# Tuning an antibody interface against human RecQ-mediated genome instability protein 2

The target was human RecQ-mediated genome instability protein 2: AAAADSFSGGPAGVRLPRSPPLKVLAEQLRRDAEGGPGAWRLSRAAAGRGPLDLAAVWMQGRVVMADRGEARLRDPSGDFSVRGLERVPRGRPCLVPGKYVMVMGVVQACSPEPCLQAVKMTDLSDNPIHESMWELEVEDLHRNIP

The starting antibody Fv, numbered sequentially along each chain, was: VH: QVQLQESGPGLVKPSETLSLTCTVSGFDISKENWHWVRQAPGKGLEWLGVIYSSGSTDYNTPFTSRLTISVDTSKNQFSLKLSSVTAADTAVYYCARQAPSYLDHWGQGTLVTVSS VL: EIVLTQSPDFQSVTPKEKVTITCRASQSLNKILHWYQQKPDQSPKLLIKHASTLESGIPSRFSGSGSGTDFTLTINSLEAEDAATYYCQQSFNYIFTFGQGTKLEIK

The two are predicted to dock like this:
């Protein structure tokens, strides 16, 4: 049997989900997420499609504020917060306002402000095309998920 | 349906503070991003600023010293205050909702005239 | 500040003609540009998002194209109700800006 186990240990014992992370904008979590901790789903009812499981996500944003392993990030659609950055490899250099970063994390809350527990964080500031492409990358992903 | 309605005094004296309120119905104001845009008579649209669901704000550069946008979640309203007004601030003022980075719902607009 | 320059400022057009309005940005926006219609004495109405995606409920005679710095709004077979002022708007950065507007009138 070749069952792949996608569980891996994240910072501070955060259990990673088995499904691949979705690319999302802050608005999608704020407006379209339903359920609660451990069972978040992204509604697609306005498009006549079934919901998507929301366990882990990829998000990008510009650092607006950072303090002691927490940061508020801003994407084109709004703000979201990220916690646990002090325990993420290479997370500390990303805790500078004005940097543009990518975060993989577990959804903890969706409204009024989305909140993630960080698992991975990457500084994307060295190439400005990342920021210019993000909204379109998210749109493209969601258009192509059956 | 989301509906937005601007309200406030239609006449403001020079050097005073212009104060407007946008009343939102059909939606929880604390979960969205809200904008103010204005249009001087015969002129184009001018973006003033936004308040995010987080409570953070961004203001257009000419207005950073005079503009305050705030939210009253108990009344499902957000507000604009523009201090030290002059005749150049005479305009129709619109409130609008952001989704995701475009403005998909607009109020009807309210004319504010700055005149002694 | 990202400046959007529309062309033309004004155009007088005949019904059923094809109309083209352009918007040029002072820096690349990729496709993060939107189009609005404002009829006389009305608030603006979203037409096109992300350069080319038609908003729900907008007639198919409207279309958008472009990427980077050059964007176009096209009206195929203009109707009398399309007499309005059209604005492009960028949300590429967190300080939104509008183009100066293009007014269309029917001959």
């Amino acid at each position: 049997a070749a069952a792949a186990d996608s569980f891996s240990g994240g910072p501070a014992g955060v259990r990673l989900p088995r499904s691949p992370p979705l690319k999302v904008l802050a608005e999608q979590l704020r407006r379209d997420a339903e359920g609660g901790p451990g069972a978040w789903r992204l509604s697609r009812a306005a498009a006549g499609r079934g919901p998507l499981d929301l366990a882990a996500v990829w998000m990008q944003g510009r650092v607006v504020m950072a303090d002691r392993g927490e940061a508020r990030l801003r994407d084109p659609s709004g703000d979201f917060s990220v916690r646990g950055l002090e325990r993420v490899p290479r997370g500390r250099p990303c805790l500078v306002p004005g940097k543009y970063v990518m975060v993989m994390g577990v959804v903890q809350a969706c409204s009024p402000e989305p909140c993630l527990q960080a698992v991975k964080m990457t500084d994307l500031s060295d190439n400005p095309i990342h920021e210019s492409m993000w909204e379109l990358e998210v749109e493209d992903l969601h258009r192509n998920i059956p | 349906q989301v509906q937005l309605q601007e309200s406030g005094p239609g006449l403001v004296k020079p050097s005073e503070t212009l104060s407007l309120t946008c009343t939102v119905s059909g939606f929880d104001i604390s979960k969205e991003n809200w904008h103010w845009v204005r249009q001087a008579p015969g002129k184009g649209l001018e973006w003033l600023g936004v308040i995010y669901s987080s409570g953070s704000t961004d203001y257009n550069t000419p207005f950073t010293s005079r503009l305050t946008i705030s939210v009253d979640t108990s009344k499902n309203q957000f507000s604009l205050k523009l201090s030290s007004v002059t005749a150049a601030d005479t305009a129709v003022y619109y409130c609008a909702r952001q989704a995701p980075s475009y403005l998909d719902h607009w109020g009807q607009g309210t004319l504010v005239t700055v005149s002694s | 500040e990202i400046v959007l320059t529309q062309s033309p400022d004004f155009q007088s057009v005949t019904p059923k003609e094809k109309v083209t309005i352009t918007c040029r940005a002072s820096q690349s926006l990729n496709k993060i540009l939107h189009w609005y219609q404002q009829k006389p004495d009305q608030s603006p109405k979203l037409l096109i998002k992300h350069a080319s995606t038609l908003e729900s409920g907008i007639p198919s005679r409207f279309s958008g194209s472009g990427s980077g710095t050059d964007f176009t709004l096209t009206i195929n077979s203009l109707e009398a109700e399309d007499a309005a002022t059209y604005y492009c708007q960028q949300s590429f950065n967190y300080i939104f800006t509008f183009g100066q507007g293009t007014k269309l009138e029917i001959k």

All structures and binding changes here came from a computer model's assessment of each variant's interface, and none was measured.

## Salt bridges and hydrogen bonds around the loops

The first variant, VH p.Glu32Pro/VL p.Lys31Phe, scored far below the starting design. VH Glu32 had formed a salt bridge with target Arg31, while VL Lys31 had rested against target Leu136. The mutated antibody could not be placed reliably on the target. Proline removes the charge and restricts the backbone, a plausible cause, but the phenylalanine could also have contributed.

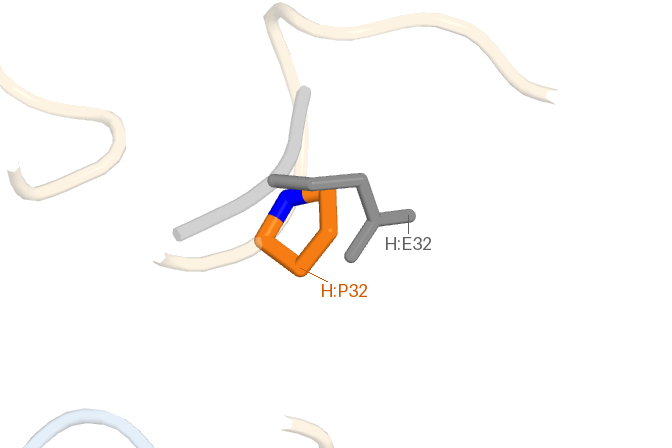
VH p.Glu32Pro, with the old binder overlaid on the new pose and no target residue near enough to draw; close-ups show old side chains in gray, new ones in orange and target residues in blue. Only one of the repeated predictions is pictured each time, with dashes for its possible hydrogen bonds; the text goes by what most predictions agree on, which may be fewer bonds.

Predicted affinity decreased sharply with VH p.Ser54Asn. The serine, in CDR-H2, had sat against target Asp79 and hydrogen-bonded to it. Asparagine can also donate hydrogen bonds, yet it gave no dependable binding geometry, suggesting that serine's short reach mattered.

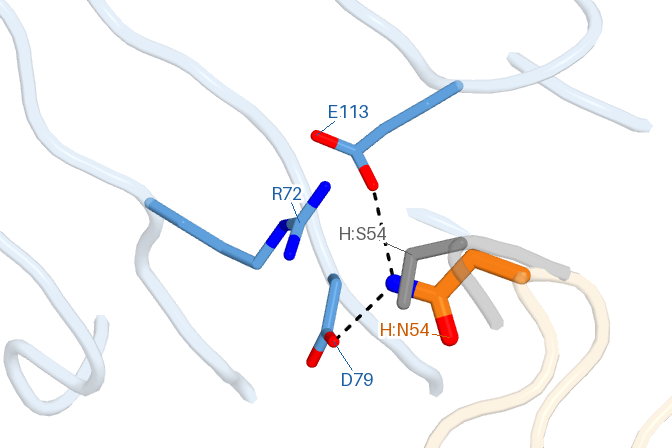
VH p.Ser54Asn beside target Arg72, Asp79 and Glu113.

VL p.His50Arg was expected to reduce affinity greatly. This CDR-L2 histidine had hydrogen-bonded to target Glu135 and Glu139. Arginine might seem a natural partner for an acidic helix, but the modelled complex became uncertain. Its longer side chain may not have fitted where the ring lay against target Glu135.

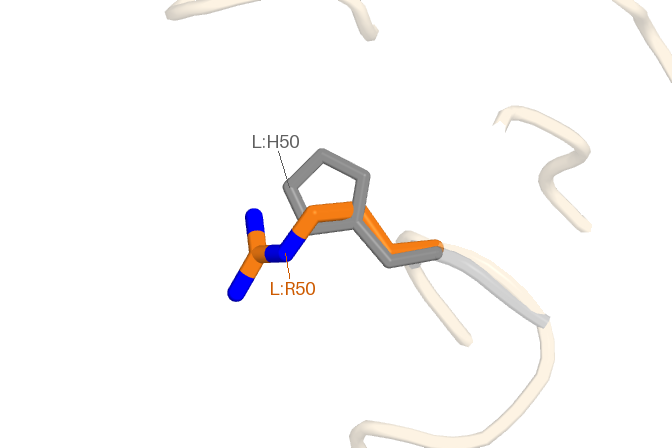
VL p.His50Arg, with the old binder overlaid on the new pose and no target residue near enough to draw.

The pair VH p.Ser54Tyr/p.Ala99Tyr scored far below the start. It replaced the serine bonded to target Asp79 and a CDR-H3 alanine that only grazed target Glu27 and Arg31. No trustworthy arrangement emerged. Crowding by the large rings was a reasonable suspicion, though their effects could not be separated.

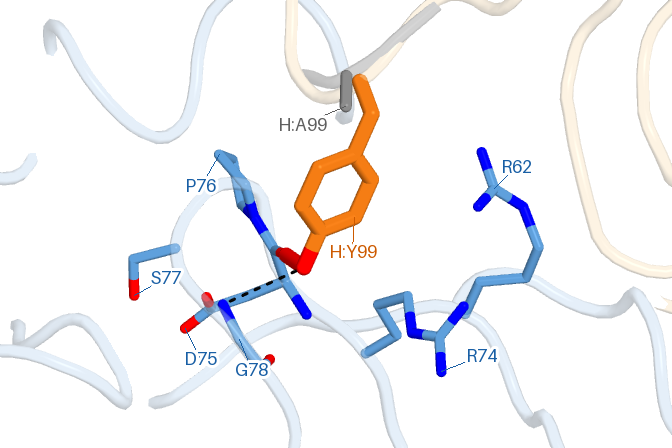
VH p.Ala99Tyr near target Arg62 and Arg74 through Gly78, with the old binder overlaid on the new pose.

With VH p.Asn33Ser, predicted affinity decreased steeply. The CDR-H1 asparagine had hydrogen-bonded to the backbone of target Ser77. Serine may have been too short to bridge that gap, although its placement was too uncertain to tell. The starting sequence remained the working design.

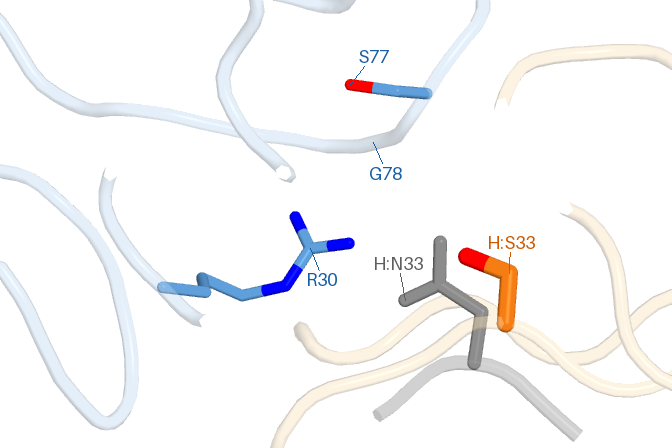
VH p.Asn33Ser with target Arg30, Ser77 and Gly78.

## VH residues facing target Arg30 and Arg31

VH p.Gln98Ser was expected to enhance affinity and became the working design. In CDR-H3, serine kept the backbone hydrogen bond to target Arg31 but gave up glutamine's bond to the backbone of target Pro76. Nearby, VH Pro100 traded contact with target Glu27 for Ser77, and VH Ser53 lost its bond to the backbone of target Pro112. These changes did not readily explain the gain.

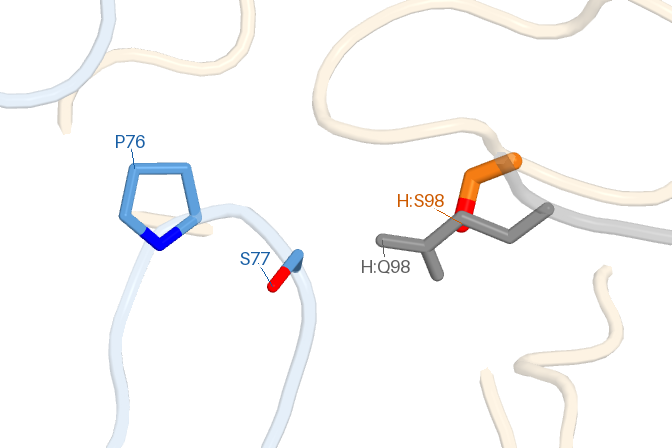
VH p.Gln98Ser next to target Pro76 and Ser77.

The charge reversal VH p.Lys31Glu scored below this new working design. Both residues hydrogen-bonded to target Arg30 through their backbone, and glutamate gained no salt bridge with it. Farther away, VL Phe92 and Asn93 picked up contacts with target Glu131 and Arg62, respectively. The contacts offered no clear reason for the decline.

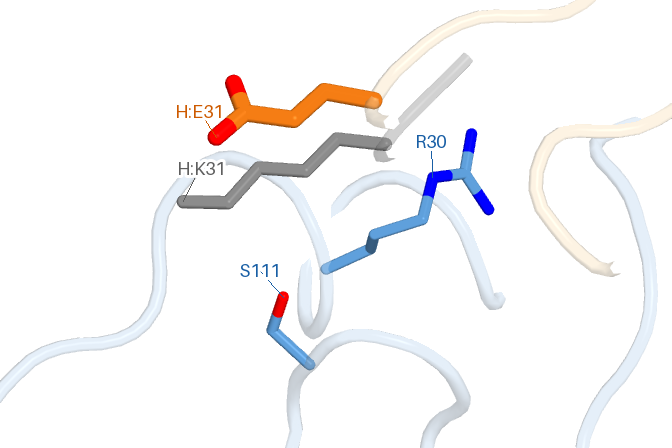
VH p.Lys31Glu with target Arg30 and Ser111.

At the same position, VH p.Lys31Leu brought a large decrease in predicted affinity. Leucine could in principle have kept the backbone bond to target Arg30, but no reliable complex was obtained. A branched, nonpolar side chain may have been poorly suited to these polar surroundings.

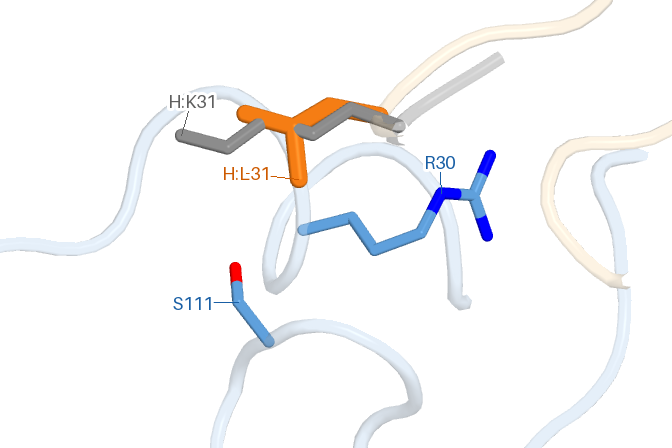
VH p.Lys31Leu with target Arg30 and Ser111.

## CDR-L1, CDR-L2 and CDR-H2

VL p.Ile32His scored far below the working design. The CDR-L1 isoleucine had nestled against Glu135 and Leu136 on a target helix, and with histidine the antibody's position became doubtful. A flat, polar ring was probably a poor substitute for a branched hydrocarbon against that leucine.

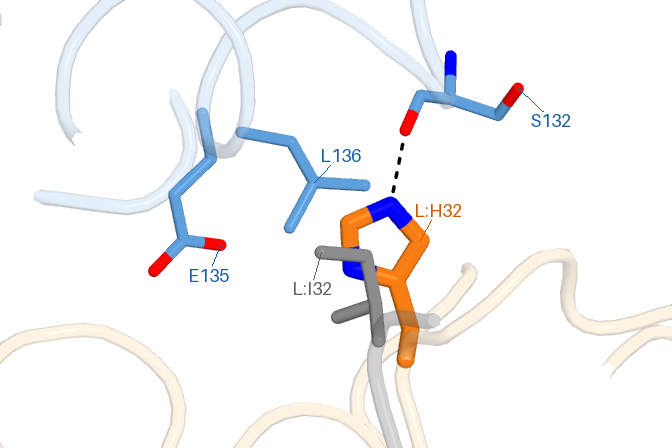
VL p.Ile32His beside target Ser132, Glu135 and Leu136.

Next, VH p.Ser53Glu/VL p.Thr53Tyr was expected to reduce affinity substantially. In the working design, VH Ser53 touched and hydrogen-bonded to target Arg30, whereas VL Thr53 only brushed target Glu139. Despite the prospect of pairing glutamate with arginine, the variant yielded no convincing pose. Either larger side chain might have been responsible.

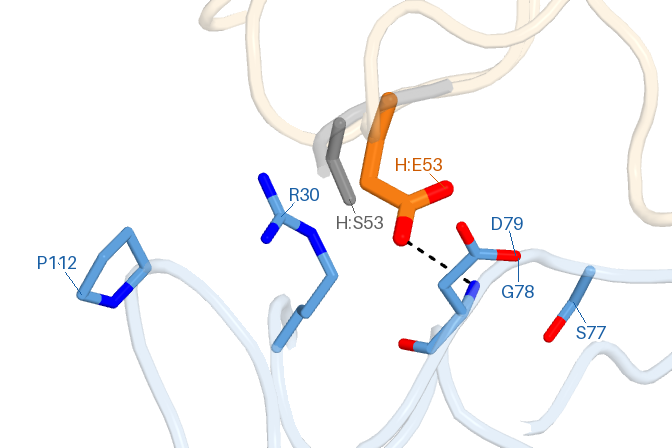
VH p.Ser53Glu among target Arg30, Ser77, Gly78, Asp79 and Pro112.

## CDR-H3 and target Glu27

Predicted affinity increased greatly with VH p.Ser98Gln/p.Pro100Thr, which became the working design. The restored VH Gln98 again bonded to the backbone of target Pro76. VH Pro100 had leaned on target Leu25, Ser77 and Glu135; threonine kept the Glu135 contact and hydrogen-bonded to target Glu27 through both backbone and side chain. VH Glu32 also gained a salt bridge to target Arg30.

Because position 98 had reverted, this variant differed from the start only at VH position 100, so the advantage over the start belonged to that mutation. Proline has no backbone NH, and replacing it likely supplied a donor for the target's carboxylate.

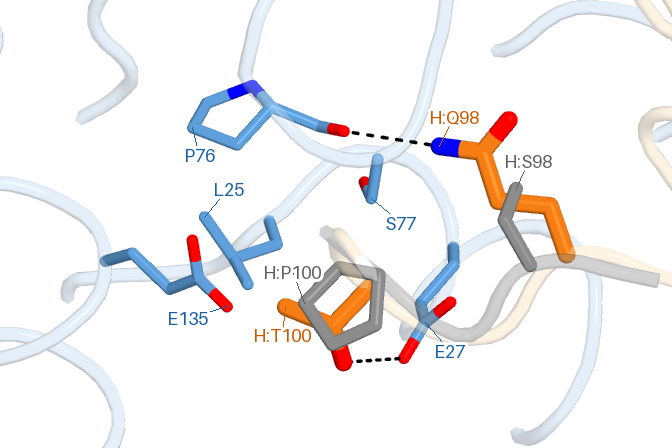
VH p.Ser98Gln/p.Pro100Thr with target Leu25, Glu27, Pro76, Ser77 and Glu135.

VH p.Thr100Val scored about level with the working design and was not kept. Valine, similar in shape but lacking a hydroxyl, retained the backbone bond to target Glu27 and the contact with Glu135. The side-chain bond disappeared, as did the bridge from VH Glu32 to target Arg30. This suggested that the backbone NH mattered more than the hydroxyl.

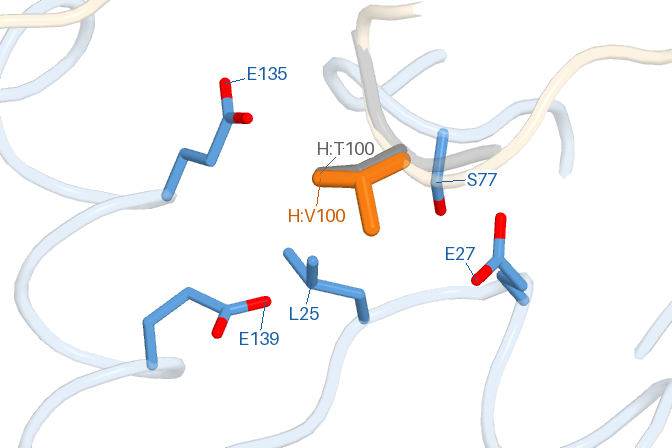
VH p.Thr100Val near target Leu25, Glu27, Ser77, Glu135 and Glu139.

For VH p.Ser53Gln/p.Ala99Lys, predicted affinity decreased markedly. VH Gln53 exchanged serine's bond to the backbone of target Pro112 for one to the backbone of Asp79, and pressed against target Arg30. VH Lys99 put a positive charge near target Arg31, where alanine had made little contact. VH Tyr52 also came away from target Gly78 and Asp79. Both charge repulsion and a disturbed CDR-H2 were plausible causes.

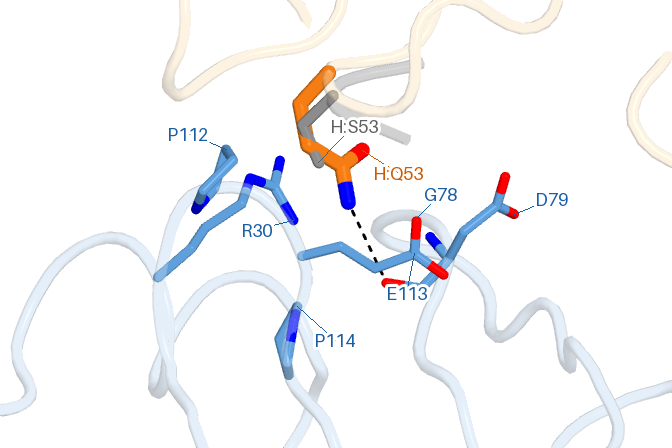
VH p.Ser53Gln with target Arg30, Gly78, Asp79 and Pro112 through Pro114.

## VL along the acidic target helix

VH p.Lys31Ser/VL p.His50Tyr scored slightly below the working design. VH Ser31 preserved the backbone bond to target Arg30 and hydrogen-bonded to target Ser111. VL Tyr50 still bonded to target Glu135, but lay against Glu139 without histidine's hydrogen bond. Elsewhere, VH Asp104 gained a salt bridge to target Arg31 while VH Glu32 lost its bridge to Arg30. These exchanges may have nearly cancelled out.

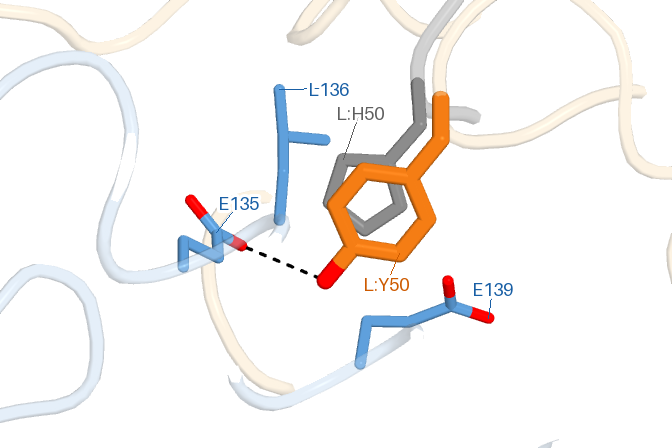
VL p.His50Tyr against target Glu135, Leu136 and Glu139.

Shortening a side chain with VL p.Ile32Ala was expected to reduce affinity severely. Isoleucine had covered target Glu135 and Leu136, whereas alanine made no lasting contact, and neighboring VL Asn30 lost its hold on Leu136 too. Together with the histidine result, this pointed to a need for well-shaped nonpolar bulk here.

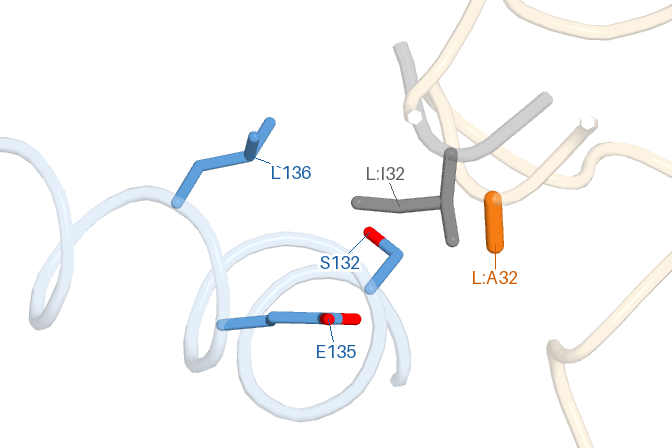
VL p.Ile32Ala beside target Ser132, Glu135 and Leu136.

VL p.Asn30Ile left predicted affinity essentially unchanged, so the asparagine stayed. It had touched target Ser132 and Leu136, while isoleucine met target Ile129, Ser132 and Met133. One patch of contact had apparently been swapped for another of similar value.

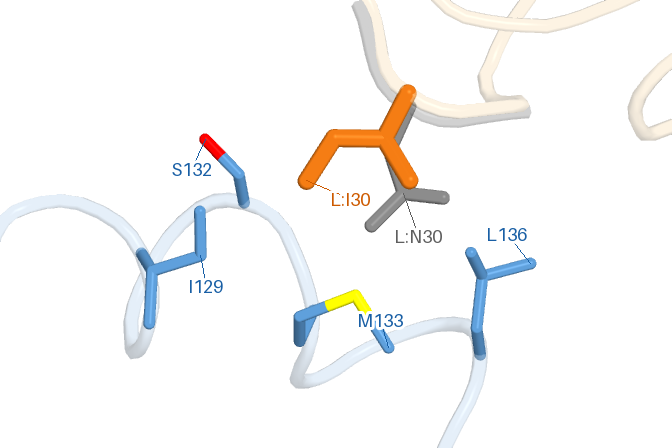
VL p.Asn30Ile with target Ile129, Ser132, Met133 and Leu136.

## CDR-L3 and the VH contacts across the interface

VL p.Phe92Lys/p.Tyr94Phe scored on a par with the working design and was not carried forward. VL Phe92 had rested on target Ser132, but lysine found no steady partner. VL Phe94 kept the ring against target Arg62 and Arg74 while losing tyrosine's hydrogen bonds to target Glu131 and the Arg74 backbone. The mutations could have been individually neutral or mutually offsetting.

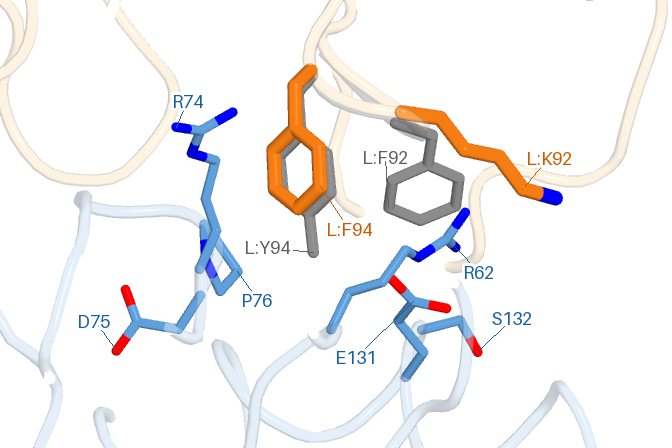
VL p.Phe92Lys/p.Tyr94Phe near target Arg62, Arg74, Asp75, Pro76, Glu131 and Ser132.

Predicted affinity decreased drastically with VH p.Glu32Arg/p.Thr100Gln. VH Glu32 had formed salt bridges with target Arg30 and Arg31, and VH Thr100 had bonded to target Glu27. The new contacts could not be assigned with confidence. An arginine facing other arginines would probably be repelled, although the longer glutamine might also have fitted badly.

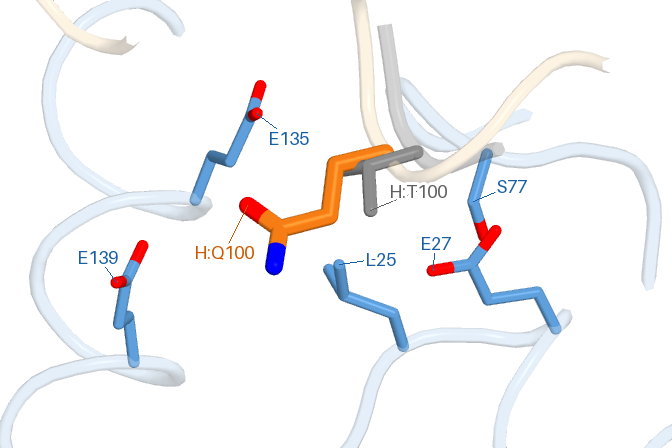
VH p.Thr100Gln near target Leu25, Glu27, Ser77, Glu135 and Glu139.

On its own, VL p.Tyr94Phe scored slightly above the working design and replaced it. The ring again stayed against target Arg62 and Arg74 without tyrosine's hydrogen bonds. Contacts alone did not explain the gain; perhaps those bonds had not repaid the cost of stripping water from the hydroxyl. The comparison also hinted that VL p.Phe92Lys had carried a small penalty in the earlier pair.

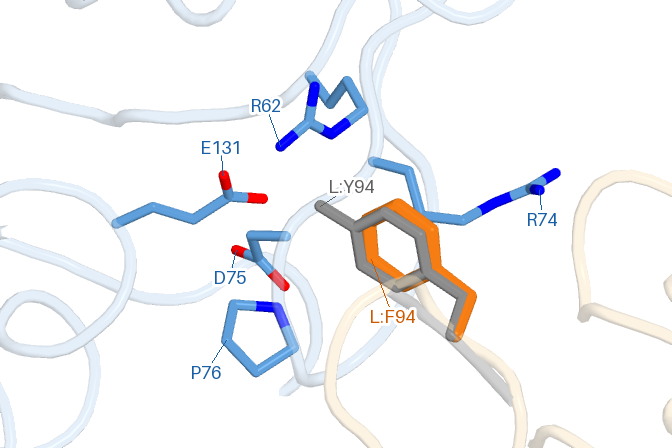
VL p.Tyr94Phe with target Arg62, Arg74, Asp75, Pro76 and Glu131.

## The whole interface

The best design overall carried VH p.Pro100Thr/VL p.Tyr94Phe. It scored far above the start, and its interface was predicted with confidence.

Its sequence was: VH: QVQLQESGPGLVKPSETLSLTCTVSGFDISKENWHWVRQAPGKGLEWLGVIYSSGSTDYNTPFTSRLTISVDTSKNQFSLKLSSVTAADTAVYYCARQATSYLDHWGQGTLVTVSS VL: EIVLTQSPDFQSVTPKEKVTITCRASQSLNKILHWYQQKPDQSPKLLIKHASTLESGIPSRFSGSGSGTDFTLTINSLEAEDAATYYCQQSFNFIFTFGQGTKLEIK

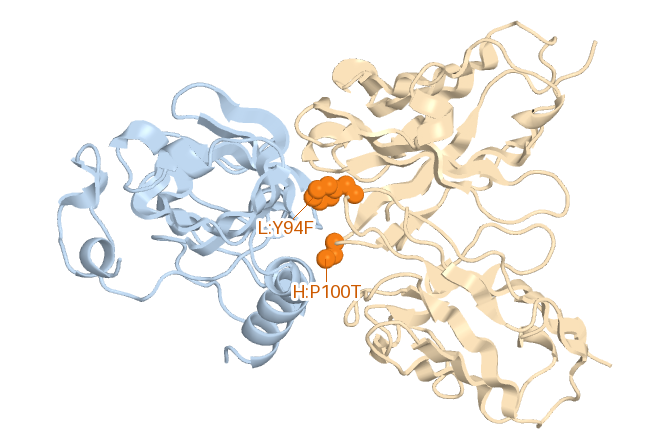
The final complex, with the target in pale blue, the binder in pale orange and side chains that differ from the start as orange spheres.

The predictions favored a binder that complemented the target helix bearing Glu27, Arg30 and Arg31. The clearest preference was for a compact residue with a free backbone NH at VH position 100, either threonine or valine, facing target Glu27. Acidic VH Glu32 paired with the target arginines, although it was never mutated alone. At VH position 31, lysine was preferred to glutamate or leucine.

Around target Pro76 to Asp79, the favored design used closely fitted polar residues: VH Asn33, Ser54 and Gln98. VH Tyr52 and Asp58 engaged target Arg74 but went untested. On the VL side, the predictions favored nonpolar Ile32 against target Glu135 and Leu136, a hydrogen-bonding ring such as His50 beside the same helix, and an aromatic ring at position 94, with no hydroxyl needed, against target Arg62 and Arg74.

The predictions argued against proline at VH position 100, serine at VH position 33, larger residues at VH position 54, alanine or histidine at VL position 32, and arginine at VL position 50. Enlarging VH positions 53 and 99 also looked risky, though that evidence came only from paired mutations. Even beside the target's charged patches, a side chain's size and shape appeared to count for more than simply offering the opposite charge.